The target is a winged helix-turn-helix domain-containing protein from Enterobacterales: MNLDKRIKIRNLDVLTPAGEKFRLRWKEYQILSLLVARSPELVTRTEIIENIWKGTYCSDSTINQTIKSIRQKISDGEHTLIRTIPRLGYKVENQAVFHFIWLC

The starting design is a 93-residue minibinder: MEIEVISAGEREIRMRVRARGRTYDVKATLEEDKKGRYLISVSVKSGGRDRQSPVFYMEREQVHNFRKIAKMIVRGEVEDLEEEAEEEEEESQ

This is the structural model for those sequences.
Amino acid sequence: MNLDKRIKIRNLDVLTPAGEKFRLRWKEYQILSLLVARSPELVTRTEIIENIWKGTYCSDSTINQTIKSIRQKISDGEHTLIRTIPRLGYKVENQAVFHFIWLC
Amino acid sequence: MEIEVISAGEREIRMRVRARGRTYDVKATLEEDKKGRYLISVSVKSGGRDRQSPVFYMEREQVHNFRKIAKMIVRGEVEDLEEEAEEEEEESQ
């Protein structure tokens, strides 16, 4: 993976290789971070809800829209960076696409 | 929001966070997984509830900033929990 082609996550800000900039909501950041941390393993919808919503209710529609929002911000219109595993959940197959940095 | 560091070690920091009249006892831990990746795990306790956040990925070159990064993550976690608490209060009548 060429370092110049990575998607950079700086705090909550996303910088795509094409130069687009977007800001993640906190739950969007948590989901992306979880998927990357578990890569390349599947993370079930139930695991995402329990880890991110922490016991409060989250509908399947809410998680679907949240994943859709993340995909838009990382330019994943082809659903290849975050893959849907039908009826089960999501995964990131290649964590090396992402570069997480905290600016202190 | 006020964060008080209760104890701090090389791979663990315990904090007491006060926000909008609520008090949270927070522990952030620096972990290394089987693949050598560095992760931060966070647990938050408030009012008898114990919540475990997802792990947060951290690059190897940032390990020396663990305490600063942990505080940033904890602020985000507590702000998220405060937002949920406000929504729950509005729904209960």

The site combines a helical surface, including target Trp26, Tyr29, Gln30 and Ile52, with a C-terminal stretch, including target Phe100, Trp102 and Cys104. The binder covers it with its fourth and fifth strands, nearby loops and its helix. All structures and binding outcomes here are computed predictions, and none has been measured in an experiment.

Each mutant is built on, and compared with, the best design so far, called the reference. Target residues are labelled as such; all others belong to the binder.

## Mutant 1: position 54

With p.Pro54Leu, predicted affinity increases greatly. In the fifth strand, proline rests against target Gln30 and Ile52, whereas leucine meets target Asn51. Elsewhere, Leu39 gains contact with target Ala37. Leucine offers a longer hydrophobic side chain and a backbone NH, either of which may suit this stretch of strand. This mutant becomes the reference.

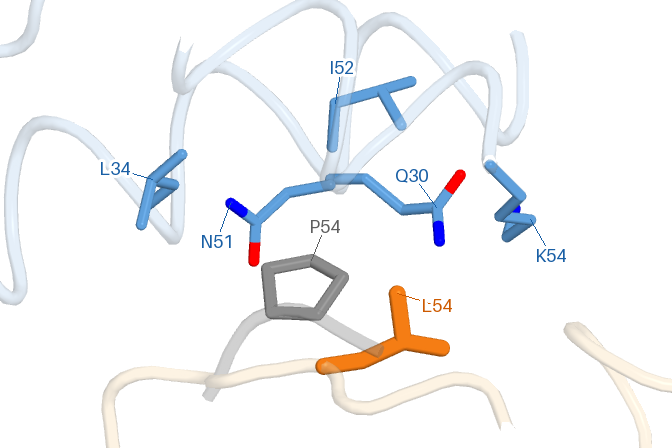
The p.Pro54Leu site, with the old side chain gray, the new one orange and target residues, including Gln30, Asn51 and Ile52, blue. Throughout, dashed lines are the polar contacts of just the one model drawn; the text counts only contacts that most of the models share.

## Mutant 2: positions 59 and 68

Together, p.Glu59His and p.Lys68Tyr are predicted to be very harmful. In the reference, loop residue Glu59 touches target His99 and Phe100 and hydrogen-bonds to the latter's backbone, while helical Lys68 touches target Cys104. The mutant cannot be placed reliably on the target, so no new contacts explain the result. Both mutations are dropped.

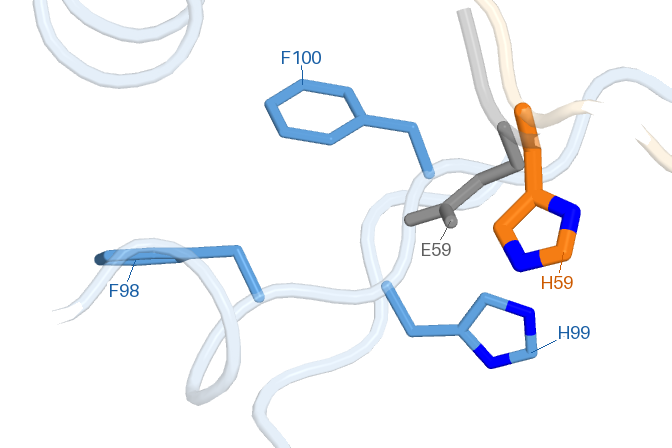
A view of p.Glu59His beside target Phe98, His99 and Phe100.

## Mutant 3: positions 50 and 57

The modelled interface improves with p.Asp50Glu and p.Tyr57Pro, both in the fifth strand. Asp50 has no stable partner, but the longer glutamate forms a salt bridge with target Lys54. Pro57 gives up tyrosine's hydrogen bonds while staying against target Ser33, Val36 and Phe100. Between them, Gln52 and Ser53 gain hydrogen bonds to the target backbone. Either mutation could be responsible, and both enter the reference.

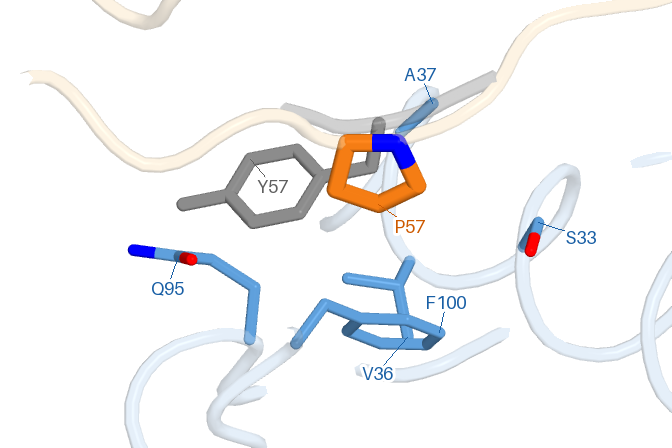
Target Ser33, Val36 and Phe100 around p.Tyr57Pro.

## Mutant 4: positions 37 and 54

A design carrying p.Arg37Trp and p.Leu54Asp is much less likely to bind, by the model. In the fourth strand, tryptophan loses arginine's hydrogen bond to the backbone of target Ser39. Aspartate loses the packing that Leu54 now has against target Gln30 and Ile52, and its charge is probably costly to bury. Neither is kept.

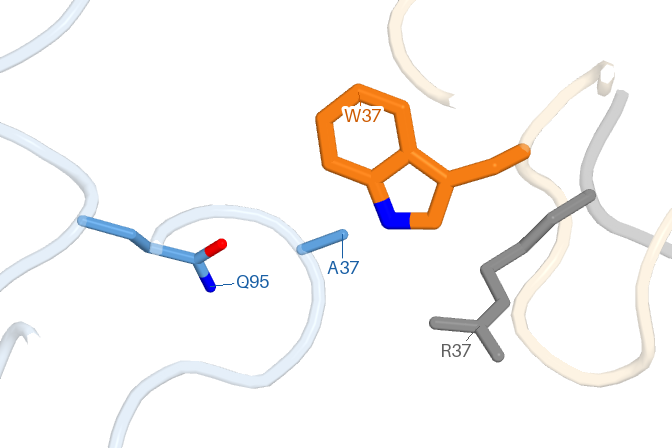
The p.Arg37Trp site near target Ala37 and Gln95, with the old binder superimposed on the new pose.

## Mutant 5: position 73

Predicted affinity decreases with p.Ile73Val. Both side chains reach from the helix to target Trp102, so the contacts alone do not explain the difference. Valine is one carbon smaller and may fit less snugly against the indole ring. Ile73 stays.

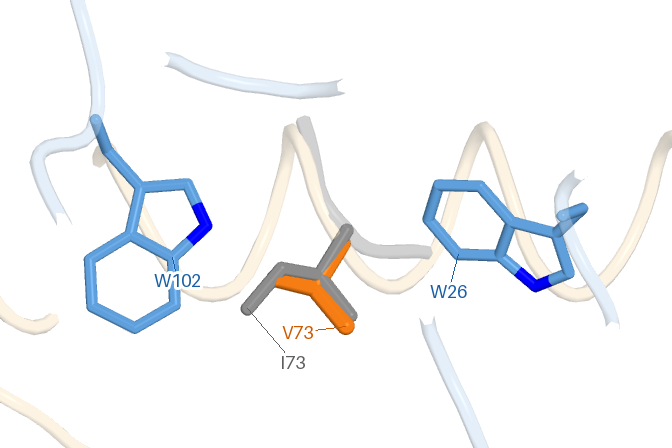
A close-up of p.Ile73Val with target Trp26 and Trp102.

## Mutant 6: positions 53 and 62

With p.Ser53Gln and p.Gln62Glu, the modelled interface deteriorates sharply. In the loop, Glu62 preserves glutamine's hydrogen bond to the backbone of target Trp102. Position 53, however, loses its backbone pairing with target Asn51, and the Glu50 salt bridge disappears. A disturbed strand is a plausible cause, though the added charge may also matter. The reference stands.

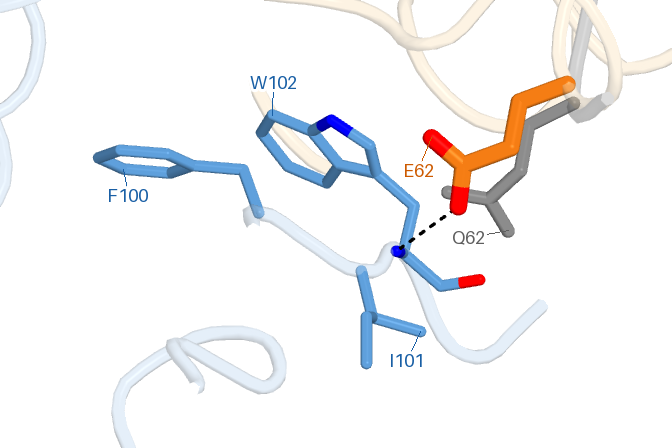
Target Phe100, Ile101 and Trp102 beside p.Gln62Glu.

## Mutant 7: positions 53, 73 and 88

Combining p.Ser53Ile, p.Ile73Val and p.Glu88Ala is predicted to be strongly harmful. Again, the backbone bond to target Asn51 and the Glu50 salt bridge vanish. In the helix, Val73 touches target Trp26 and Trp102, and Ala88 loses only a marginal contact. Valine is already unfavorable alone, and the strand change may add to its cost. All three are discarded.

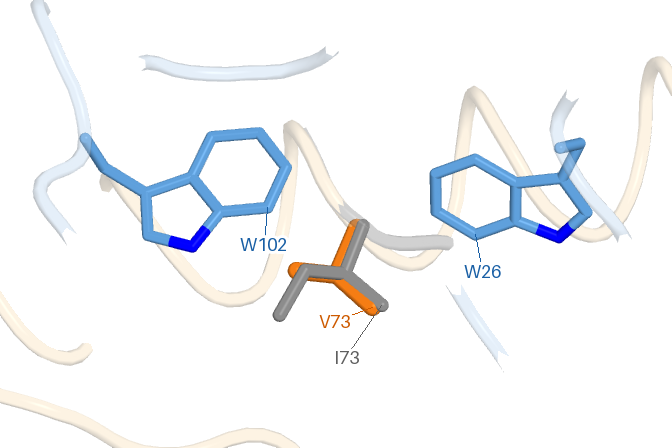
The p.Ile73Val site in this mutant, with target Trp26 and Trp102.

## Mutant 8: positions 35, 76 and 77

Adding p.Lys35Tyr, p.Gly76Glu and p.Glu77Met makes the design more likely to bind, by the model. In a loop, Tyr35 settles against target Pro40, which lysine only grazes. In the helix, Glu76 supplies a side chain to lie against target Trp26, while Met77 surrenders hydrogen bonds to target Trp26 and Gln30. Gln52 now bonds to target Gln30 and the backbone of target Asn51, as Ser53 loses its backbone pairing. The gains appear to outweigh the losses, with no single mutation isolated. All three join the reference.

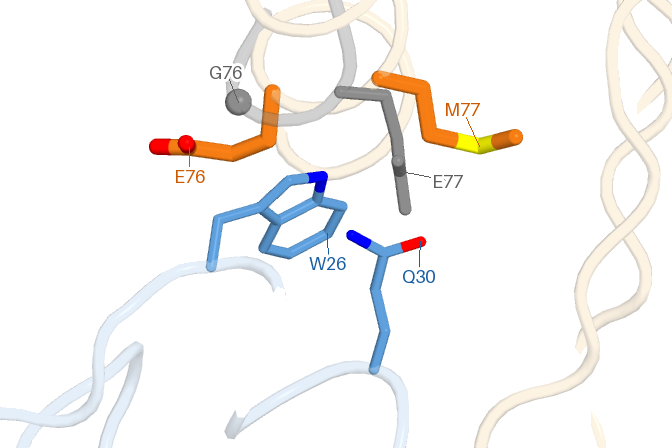
A view of p.Gly76Glu and p.Glu77Met with target Trp26 and Gln30.

## Mutant 9: position 56

After p.Phe56Trp, predicted affinity decreases steeply. Phenylalanine, in the fifth strand, sits against target Trp26, Tyr29 and Ser33. Tryptophan hydrogen-bonds to target Tyr29 and reaches target Phe100, Ile101 and Trp102, but Gln52 loses its previous hydrogen bonds. The larger ring may displace the strand, so new local contacts need not mean a better fit. Phe56 is retained.

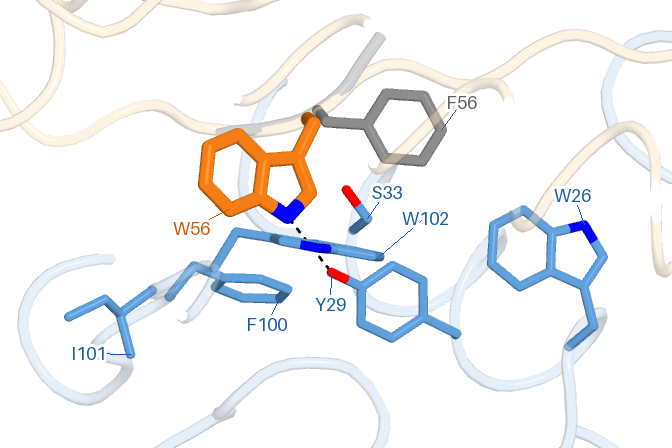
Target Trp26, Tyr29, Phe100 and Trp102 around p.Phe56Trp.

## Mutant 10: position 52

The mutation p.Gln52Gly is predicted to be highly harmful. Glutamine hydrogen-bonds to target Gln30 and Asn51 and leans on target Lys54; glycine makes only faint contact. Removing the side chain probably both releases a polar anchor and loosens the strand. Gln52 stays.

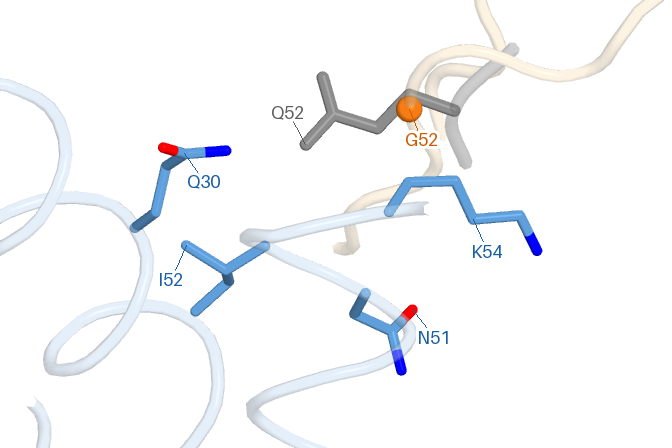
The p.Gln52Gly site with target Gln30, Asn51 and Lys54.

## Mutant 11: positions 76 and 77

The modelled interface deteriorates with p.Glu76Ser and p.Met77Tyr. Serine keeps contact with target Trp26, and tyrosine engages that ring more than methionine does, so local contacts offer little explanation. The cost may be indirect, since Gln52 loses its bond to target Gln30. The pair is set aside.

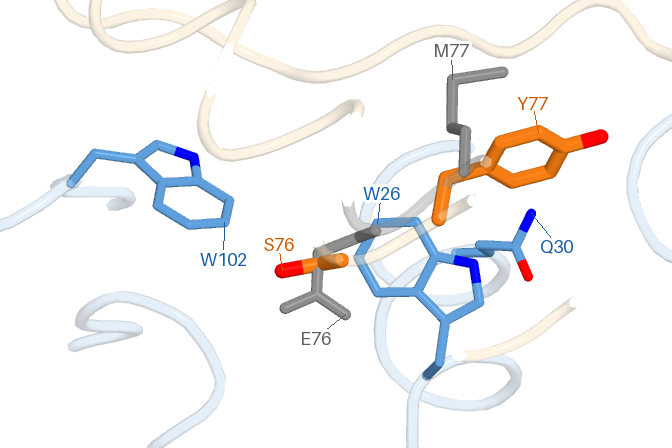
Target Trp26, Gln30 and Trp102 near p.Glu76Ser and p.Met77Tyr.

## Mutant 12: positions 52, 73 and 84

By the model, p.Gln52Ser, p.Ile73Trp and p.Glu84Arg leave the design far less likely to bind. Ser52 lacks glutamine's hydrogen bonds, while Trp73, like isoleucine, touches target Trp102. Further along the helix, Arg84 brings a positive charge close to target Lys27. Lost bonds and repulsion may both contribute. None is carried forward.

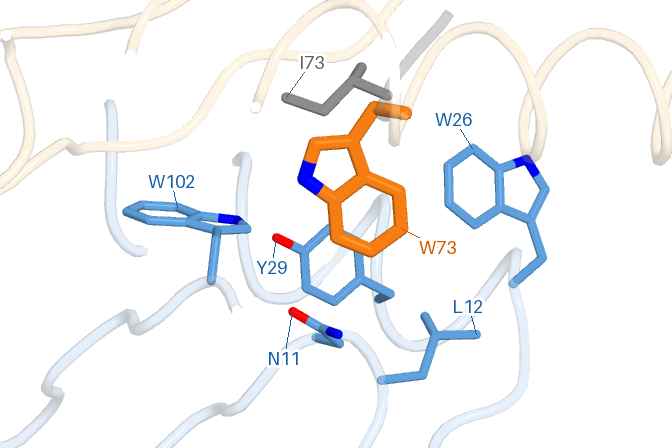
A close-up of p.Ile73Trp with target Trp26, Tyr29 and Trp102.

## Mutant 13: position 52

On its own, p.Gln52Ser decreases predicted affinity greatly. Serine manages a hydrogen bond to target Gln30 but loses glutamine's contacts with target Asn51 and Lys54. Taken with the glycine result, this suggests that the position needs reach as well as polarity. The reference keeps glutamine.

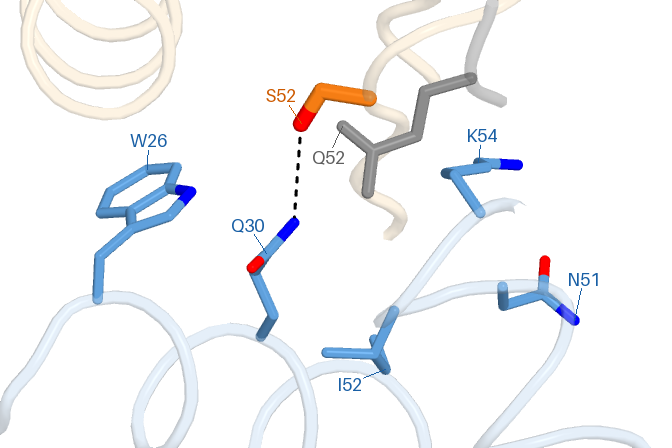
Target Gln30, Asn51 and Lys54 around p.Gln52Ser.

## Mutant 14: positions 37, 56 and 76

The combination of p.Arg37Lys, p.Phe56Gln and p.Glu76Gln is predicted to be harmful. Lys37 still bonds to the target backbone, and Gln76 still touches target Trp26. Gln56 trades packing against target Trp26 and Ser33 for hydrogen bonds to target Tyr29 and Trp102. An amide may be a poor substitute for a ring among these aromatics, although its effect is not isolated. The reference is unchanged.

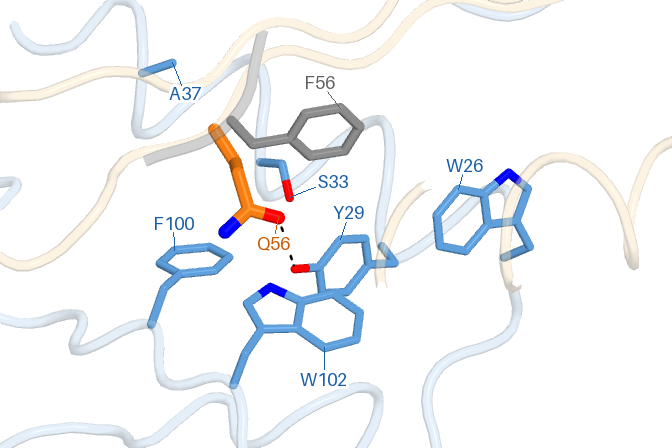
The p.Phe56Gln site with target Trp26, Tyr29 and Trp102.

## Mutant 15: positions 34, 72 and 81

With p.Lys34Arg, p.Met72Trp and p.Leu81Gln, the modelled interface deteriorates. Arg34 preserves a loop salt bridge to target Glu41, and helical Gln81 hardly reaches the target. Met72 lies against target Trp102 and Cys104; tryptophan leaves the cysteine and spreads onto target Asn11, Leu12, Trp26 and Tyr29. Its bulk may shift the binder, as Gln52 and Leu54 both lose contacts with target Asn51. All three are dropped.

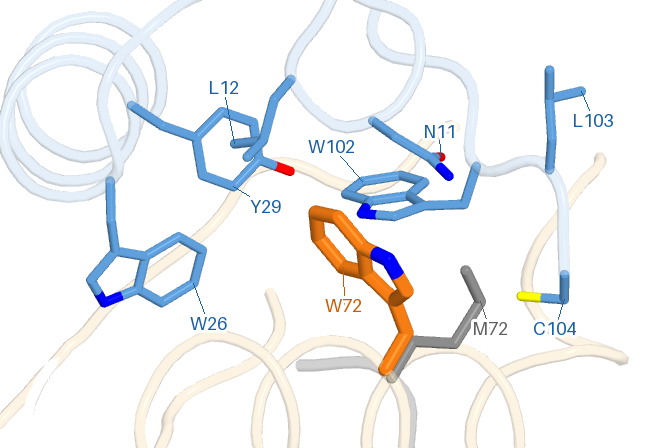
A view of p.Met72Trp among target Asn11, Leu12, Trp26, Tyr29 and Trp102.

## Mutant 16: position 68

The charge reversal p.Lys68Glu is predicted to be harmless, with no clear benefit. Contact with target Cys104 fades, while Met72 picks up target Leu103. This helix position seems not to depend on positive charge. Lys68 remains in the reference.

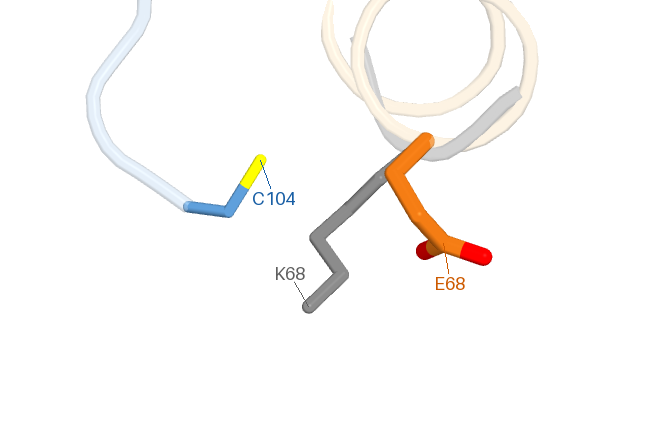
Target Cys104 beside p.Lys68Glu.

## Mutant 17: position 35

Predicted affinity is essentially unchanged by p.Tyr35Phe. Either ring rests on target Pro40, suggesting that the hydroxyl contributes little. The reference keeps tyrosine.

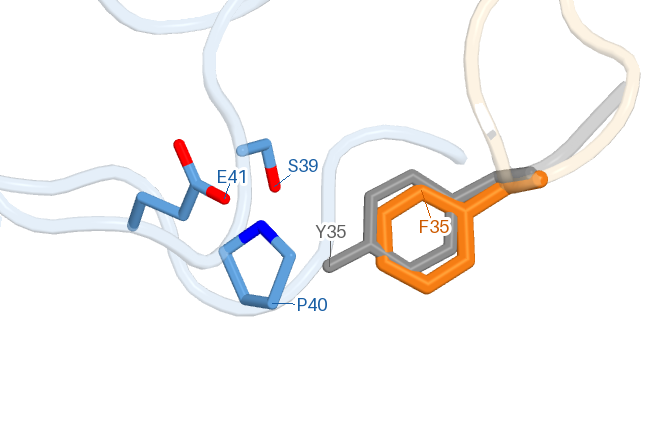
The p.Tyr35Phe site with target Ser39, Pro40 and Glu41.

## Mutant 18: positions 52, 53 and 56

A mutant with p.Gln52Gly, p.Ser53Thr and p.Phe56Met is less likely to bind, by the model. Glycine again removes glutamine's hydrogen bonds, and Met56 keeps target Tyr29 but exchanges target Trp26 and Ser33 for target Phe100. The Thr53 backbone bonds to target Gln30 and Asn51, which may explain why the cost is smaller than with glycine alone. None is adopted.

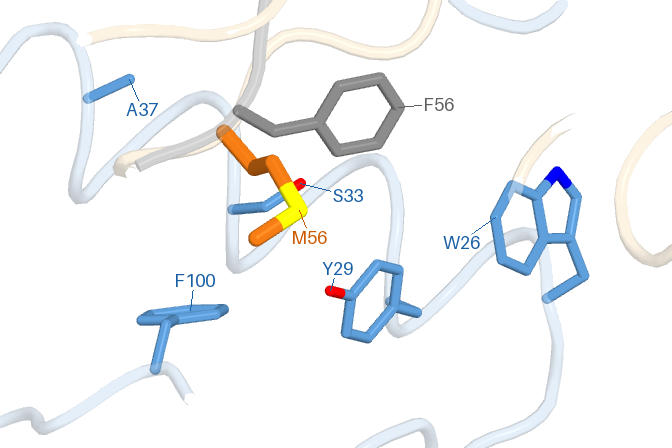
Target Trp26, Tyr29, Ser33 and Phe100 around p.Phe56Met.

## What the predictions favor

The best design is mutant 8, which carries p.Lys35Tyr, p.Asp50Glu, p.Pro54Leu, p.Tyr57Pro, p.Gly76Glu and p.Glu77Met. Its interface is modelled with confidence, and its predicted affinity is far above that of the starting design.

Its sequence is: MEIEVISAGEREIRMRVRARGRTYDVKATLEEDKYGRYLISVSVKSGGRERQSLVFPMEREQVHNFRKIAKMIVREMVEDLEEEAEEEEEESQ

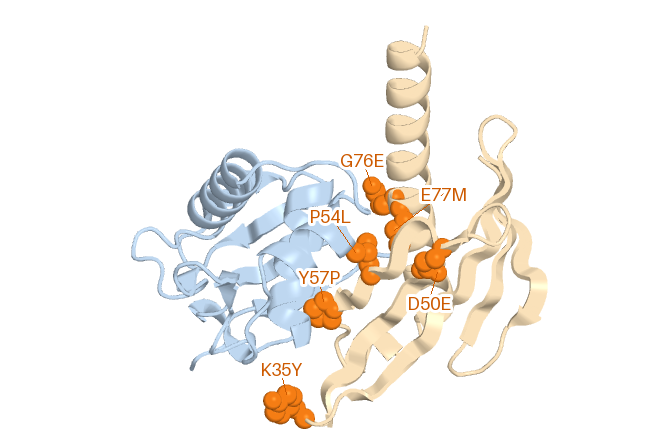
The final complex, with the target pale blue, the binder pale orange and side chains that differ from the start as orange spheres.

The predictions favor a fifth strand seated closely against the target's helical surface. Single mutations give the clearest guidance: a long polar glutamine at 52 to link target Gln30 and Asn51, a hydrophobic leucine at 54, and phenylalanine at 56 beside target Trp26 and Tyr29. On the helix, isoleucine is preferred to valine at 73, against target Trp102.

Less directly, the predictions support proline at 57, an aromatic ring at 35 against target Pro40, a hydrogen-bond donor such as arginine at 37, methionine at 72, and a side chain at 76 that covers target Trp26. Lys34 and Asp80 complement the charges of target Glu41 and Lys27, while position 68 accepts either charge.

The predictions argue against shortening residue 52 or enlarging residue 56 to tryptophan. Combined mutations also caution against a charge at 54, bulky residues at 53, a positive charge near target Lys27, and pairing His59 with Tyr68. Extra contacts tend not to pay when they come at the expense of the strand's existing hold.